# A nanobody against a nucleotidyltransferase family protein

The surface this nanobody covers is largely helical, mixing exposed hydrophobic side chains with charged ones. It belongs to a nucleotidyltransferase family protein from Nitrobacteraceae. All structures and binding outcomes here are computed predictions, not measurements.

Target sequence: MNSADIVDTLRRSEQALRARGVQRAALFGSVARGDDRPGSDIDIMVEIDPEAHITVFDYVGLKEFIAGLFEGPVDVVSRDNLKPHLRPAATADAIYAF

Starting nanobody: QVQLVESGGGLVQAGGSLRLSCAASGSISTFDLMGWYRQAPGKQRDFLAVILSSGRAYYADSVKGRFTISRDNAKNTAYLQMNSLKVEDTAVYYCAARYNTDDLVEYWGQGTQVTVSS

This is the structural model for those sequences.
Amino acid sequence: MNSADIVDTLRRSEQALRARGVQRAALFGSVARGDDRPGSDIDIMVEIDPEAHITVFDYVGLKEFIAGLFEGPVDVVSRDNLKPHLRPAATADAIYAF
Amino acid sequence: QVQLVESGGGLVQAGGSLRLSCAASGSISTFDLMGWYRQAPGKQRDFLAVILSSGRAYYADSVKGRFTISRDNAKNTAYLQMNSLKVEDTAVYYCAARYNTDDLVEYWGQGTQVTVSS
């Protein structure tokens, strides 16, 4: 699955993701850069609406929902949980679906 | 009615270990999410770990490497192995469960006291 297909899948899931508290969703990392290898994780970054007040169990459910959209290994991170020094690089690579 | 019952709490010296169990009864199906929280006096309830029926687990940073969550799906039971215990781990430990990731209903146990002495 290439980066365009991944972004399209996220875009098609926008309503479901927003219902789970997602404000923005993006592909980042090696697949977004086009330098991935077989077995590379699909790296998804989410921004959580602070007004959604989601719990830890809700966030775990969101990770599992996103992982279920794709075949192969998926890594889901919240932008707010990224270490501050890593956030610019992750954002610079990002391809936002919404 | 669904009941979650924690066991295995008690008094332990710092550096010691305890294993907590959370047995579910009255449930019509296996919980997809089972997890552990704790609450020290005067503090907010803290997330510790959660395990899915698939076996995938997530941990709070504060306990990563010291605590291990596991489960037995056939018994609808979760376990928390706690190693290298510190005085700061003293709290009431609560089990929580949810039937699936999209369900809003969470079930909670009554809690079990863990006391770590120096």

Residues are numbered sequentially along each chain, not by an antibody scheme. Initially, binder L33, Y37, V50, A96 and R98 surround target F57, while binder R56, R98 and D102 form salt bridges with target E64, D58 and R20, respectively. Each mutant is made from, and compared with, the best design so far, called the working design.

## 1. A96L

Q: Would the A96L mutant be preferred over the starting nanobody for engaging the target?

A: No, the original is predicted to bind better. Binder A96, in CDR3, rests against target F57. Leucine offers that ring more hydrophobic surface, yet the mutant cannot be placed reliably, leaving the loss unexplained.

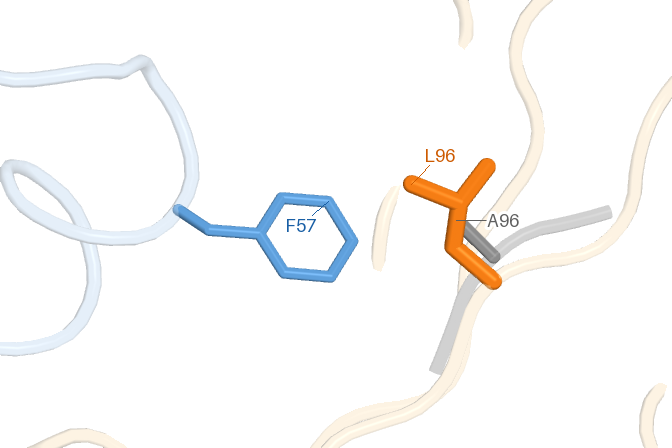
A96L beside target F57, with the old side chain gray, the new one orange and the target blue. In every panel, a dashed line is a polar contact in that particular model; only those that persist from model to model count as bonds in the text.

## 2. E106V

Q: Is E106V neutral as far as binding goes?

A: No, it is predicted to be detrimental. Binder E106, in CDR3, only grazes target T55 and F57, but with valine the binding mode is uncertain. This peripheral site may prefer an acidic side chain.

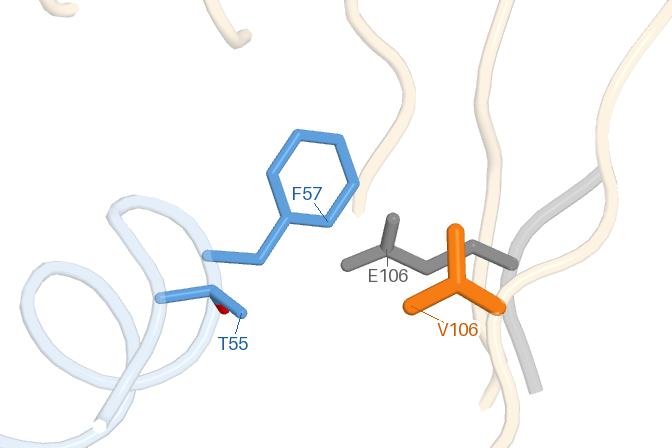
E106V near target T55 and F57.

## 3. A96T

Q: How does A96T affect the thermodynamic favorability of binding?

A: Predicted favorability goes down. Threonine puts a branched, hydroxyl-bearing side chain where binder A96 meets target F57, and no dependable complex emerges. Its shape or polarity may suit the ring poorly.

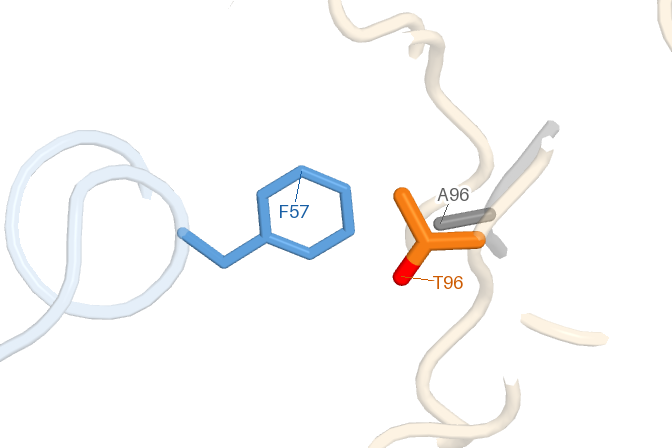
A96T beside target F57.

## 4. L52D+T101N

Q: Good or bad for binding: L52D+T101N?

A: Bad, by prediction. Binder L52 (CDR2) lies against target E64, and binder T101 (CDR3) against target G61. The mutant's contacts are uncertain. Aspartate might repel the target's glutamate, but either substitution could be responsible.

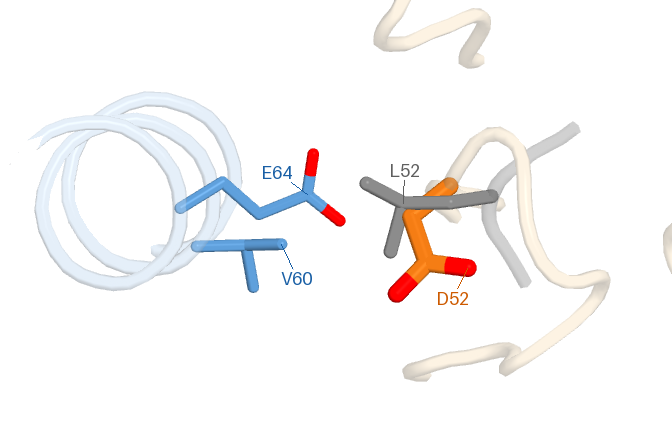
L52D near target V60 and E64.

## 5. A96V+R98L

Q: Would A96V+R98L engage the target better than the working design?

A: No, the working design is expected to bind better. Both original CDR3 residues touch target F57, and binder R98 also pairs with target D58. The mutant has no clear placement. Leucine cannot make that salt bridge, a plausible cost, though valine may contribute.

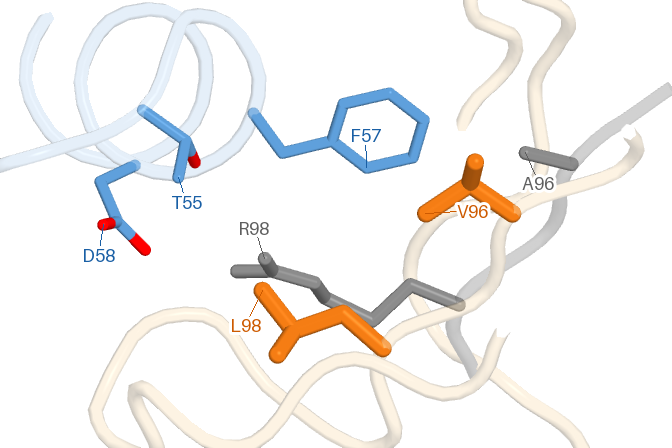
A96V+R98L with target T55, F57 and D58.

## 6. L33F+E106Y

Q: Is L33F+E106Y a neutral change?

A: No, modelled binding suffers. Aromatic rings replace binder L33 (CDR1), which leans on target F57, and binder E106, which skims target T55 and F57. Crowding or the lost charge could matter, but the complex is too uncertain to tell.

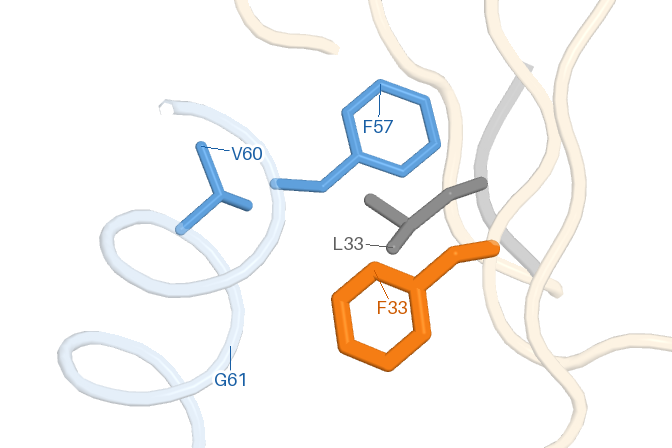
L33F with target F57, V60 and G61.

## 7. L33D

Q: What does L33D do to the favorability of binding?

A: It is predicted to fall. Aspartate replaces the binder leucine touching target F57, and the nanobody loses its well-defined placement. Burying a charge against a nonpolar ring is probably costly, because the charge must shed water.

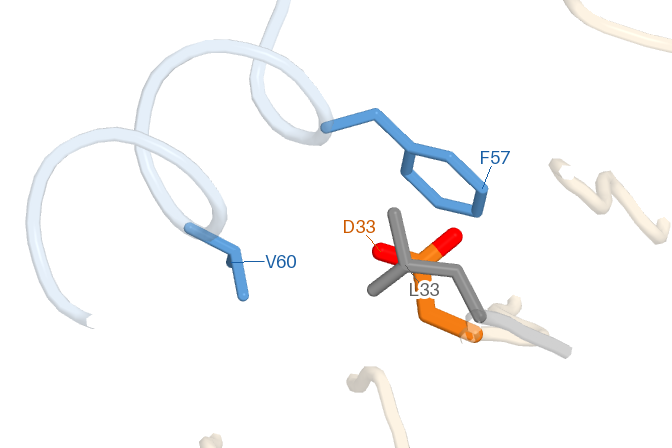
L33D near target F57 and V60.

## 8. I28T+A96L

Q: Is I28T+A96L good or bad for binding?

A: Good, by prediction, and this mutant becomes the working design. Binder position 28 (CDR1) makes no lasting target contact before or after, and L96 meets target F57 as alanine does.

The nanobody shifts, however. Its L33 reaches target G61, and its Y37 and N100 gain hydrogen bonds to target T55 and R20, respectively. Binder R56 loses its salt bridge to target E64, and binder Y58 lets go of target K63 and E64. Since A96L alone is unfavorable in mutant 1, its effect appears to depend on context; the contacts do not explain threonine's part.

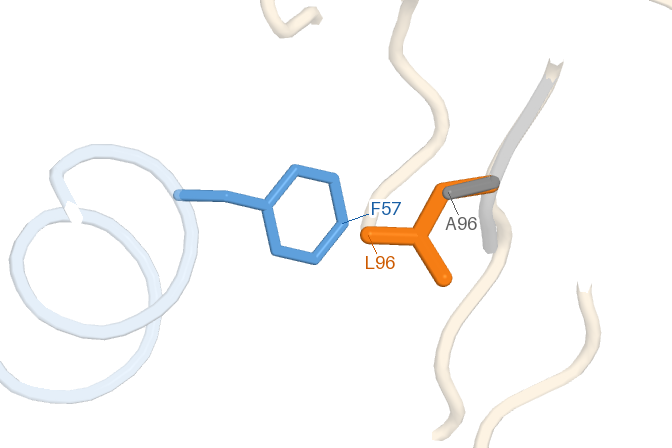
A96L beside target F57, with the old binder laid onto the new pose.

## 9. D102P

Q: Would D102P be preferred over the working design?

A: Yes, it is predicted to bind far better and is carried forward. In the shifted pose, binder D102 (CDR3) touches target A16 and hydrogen-bonds through its backbone to target R20. Proline keeps only the backbone bond, and binder N100 loses its own bond to that arginine. With no contact gained, one inference is that proline's ring stiffens the loop in a suitable shape.

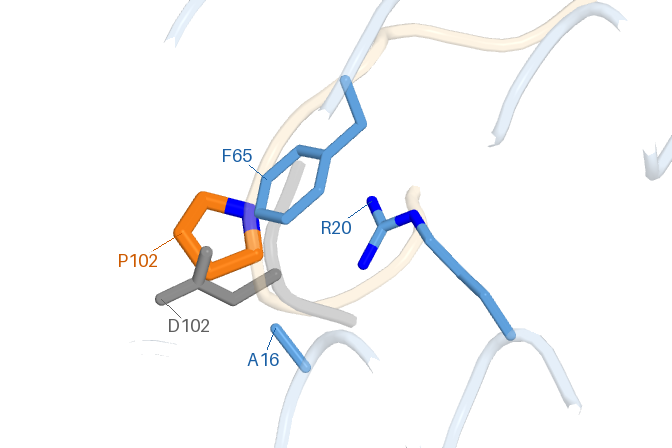
D102P with target A16, R20 and F65.

## 10. L33R

Q: Is L33R neutral for binding?

A: No, it is predicted to be highly detrimental. Binder L33 now lies against target F57, V60 and G61, and arginine leaves no trustworthy arrangement. Together with L33D, this suggests that the nonpolar patch tolerates neither charge.

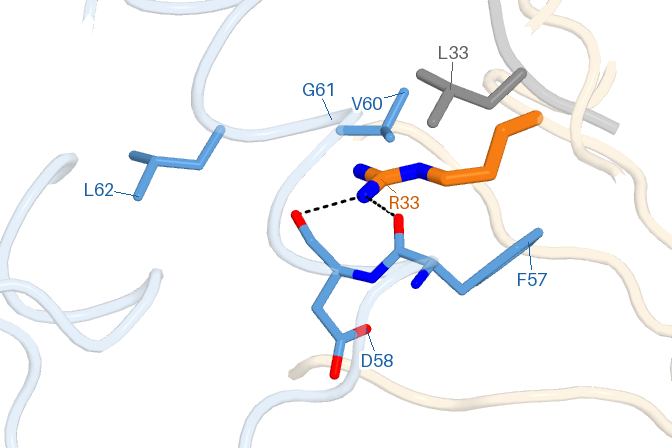
L33R with target F57, D58, V60, G61 and L62.

## 11. L52A

Q: How is the favorability of binding affected by L52A?

A: It drops sharply in the prediction. Binder L52 spans target V60 and E64, whereas alanine reaches only the latter. Binder L33 also loses target V60 and G61, and binder Y37 its hydrogen bond to target T55. New hydrogen bonds from binder S54 and N100, to target E64 and R20 respectively, apparently cannot make up for the looser packing.

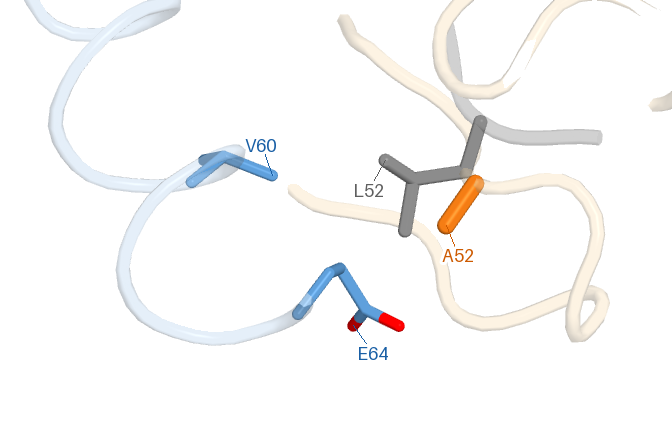
L52A near target V60 and E64.

## 12. T101I

Q: Good or bad for binding: T101I?

A: Very bad, as computed. Binder T101 hydrogen-bonds through its backbone to target R20; isoleucine loses this and merely brushes target F65. Binder P102 also loses its bond to the arginine, although binder N100 gains one, and binder E106 comes near the like-charged target D58. The larger, nonpolar side chain probably rearranges CDR3.

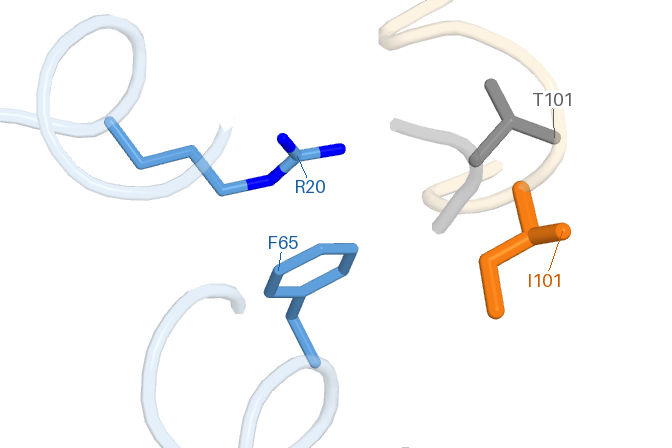
T101I near target R20 and F65.

## 13. E106D

Q: Would E106D engage the target better than the working design?

A: Yes, predicted binding improves, and the substitution is kept. Neither acid at binder position 106 touches the target consistently. Elsewhere, binder N100 leaves target F65 and gains backbone and side-chain hydrogen bonds to target R20. The shorter acid may act indirectly, adjusting CDR3 while preserving its charge.

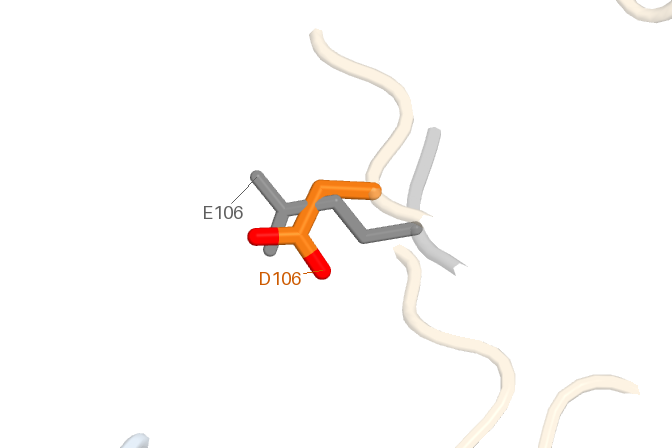
E106D, with no target residue close enough to draw.

## 14. L33P+V50W

Q: Is L33P+V50W neutral as far as binding goes?

A: No, the predicted loss is large. Binder L33 and V50 (CDR2) both contact target F57 and V60, with the leucine also reaching target G61. The mutant cannot be positioned with confidence. Proline could distort the backbone and tryptophan could overfill the interface, but their effects are not separated.

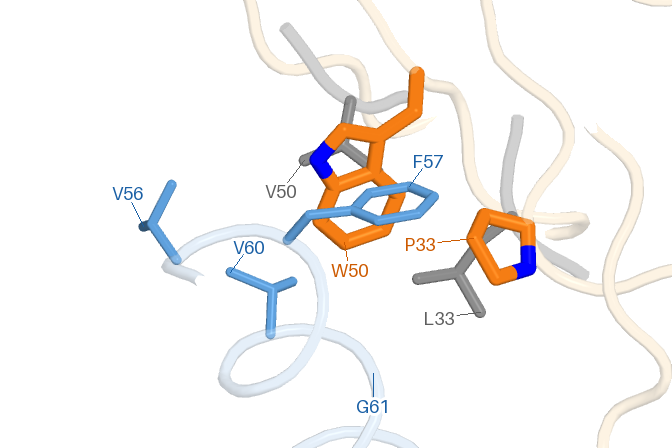
L33P+V50W with target V56, F57, V60 and G61.

## 15. T28I

Q: How does T28I affect the favorability of binding?

A: Predicted favorability is essentially unaffected, so binder T28 stays. Neither residue holds a contact with the target. Whatever threonine contributes alongside A96L in mutant 8, the present design seems not to need it.

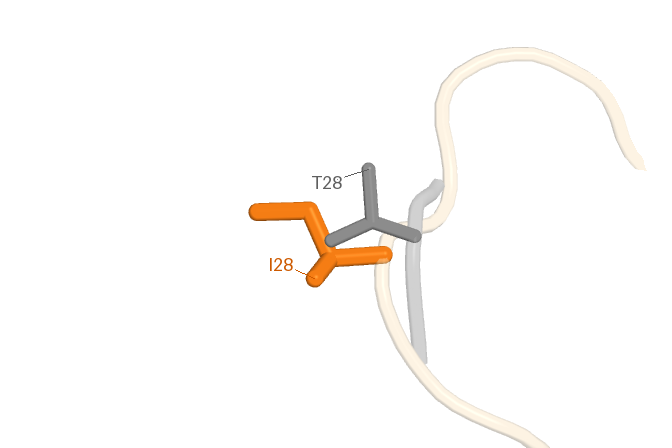
T28I, with no target residue near enough to show.

## 16. L33S

Q: Good or bad for binding: L33S?

A: Neither, by prediction, and the working design keeps leucine. Binder L33 covers target F57, V60 and G61, while serine only skims the ring; binder L52 also loses target V60. The packing at position 33 thus seems dispensable here, pointing to charge as the likelier problem with aspartate and arginine.

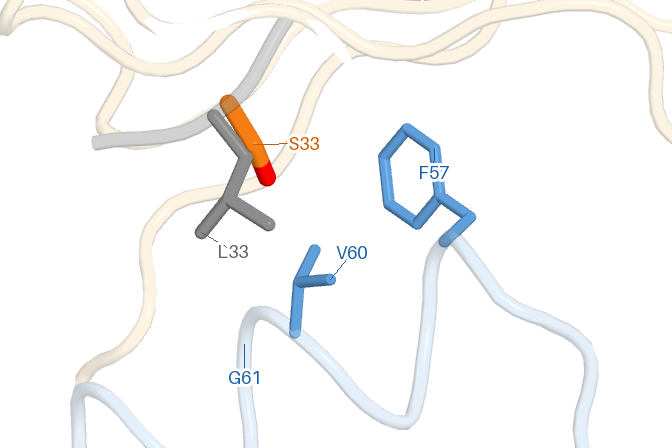
L33S with target F57, V60 and G61.

## 17. M34Y

Q: Would M34Y be preferred over the working design?

A: No; neither is predicted to bind better, so methionine remains. Either residue at this CDR1 position makes only glancing contact with target F57. Binder L33 loses target V60 and G61 without evident cost, consistent with L33S.

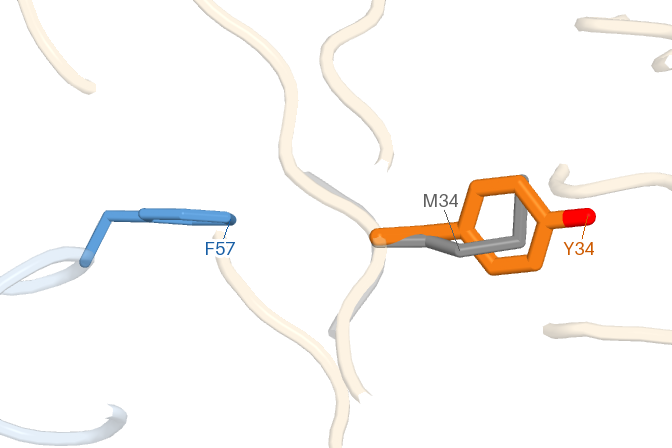
M34Y near target F57.

## 18. Y58R

Q: Is Y58R a neutral change?

A: No, computed binding is far worse. Binder Y58, in CDR2, rests on target V60, and with arginine no reliable complex is found. A flexible, charged side chain is probably a poor replacement for an aromatic face over valine.

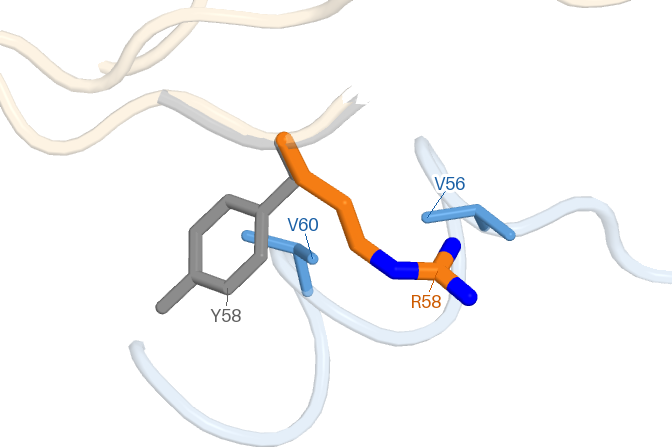
Y58R near target V56 and V60, with the mutant laid onto the earlier design's pose.

## 19. R98Y

Q: What does R98Y do to the favorability of binding?

A: It is predicted to fall steeply. Binder R98 lies along target F57 and forms a salt bridge with target D58; the mutant's placement is unresolved. Tyrosine could still meet the ring but cannot pair charges. As with the mutant containing R98L, the missing positive charge is a likely cause.

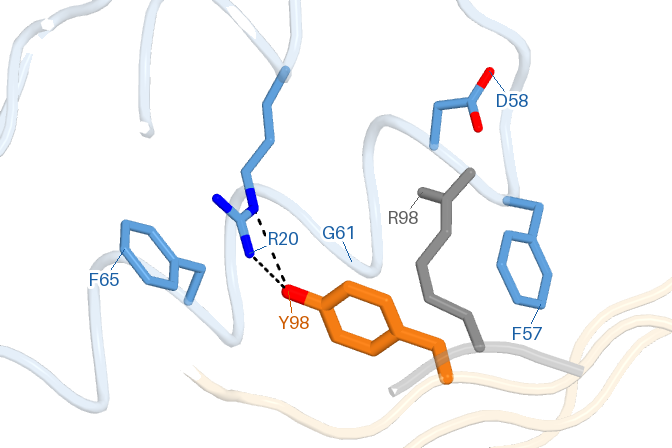
R98Y with target R20, F57, D58, G61 and F65.

## What this target wants from a binder

The best design carries I28T+A96L+D102P+E106D and is predicted to bind far better than the starting nanobody, with a confidently modelled interface.

Final sequence: QVQLVESGGGLVQAGGSLRLSCAASGSTSTFDLMGWYRQAPGKQRDFLAVILSSGRAYYADSVKGRFTISRDNAKNTAYLQMNSLKVEDTAVYYCLARYNTPDLVDYWGQGTQVTVSS

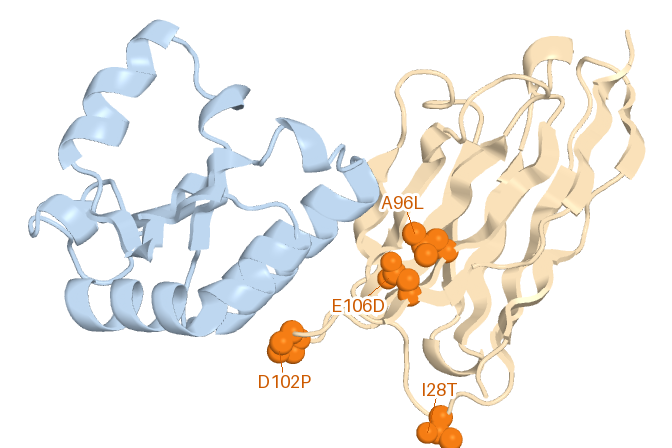
The final complex, with the target pale blue, the binder pale orange and the side chains that differ from the start as orange spheres.

The predictions favor hydrophobic and aromatic side chains around target F57, supplied by binder L33, Y37, F47, V50 and L96, although the value of L96 depends on context. Binder Y37 adds a hydrogen bond to target T55. Arginine is favored at binder position 98, where it both meets the ring and pairs with target D58. Over target V60, the preference is for substantial packing side chains, binder L52 and Y58.

Target R20 is held largely by the backbone of binder N100, T101 and P102, with binder L104 alongside, so loop shape appears to matter. The favored CDR3 has threonine at 101, proline at 102 and aspartate at 106.

On the binder, the predictions argue against charge at 33, alanine at 52, arginine at 58, threonine at 96, losing arginine at 98, isoleucine at 101 and valine at 106. In the final design, they leave room for isoleucine at 28, serine at 33 or tyrosine at 34.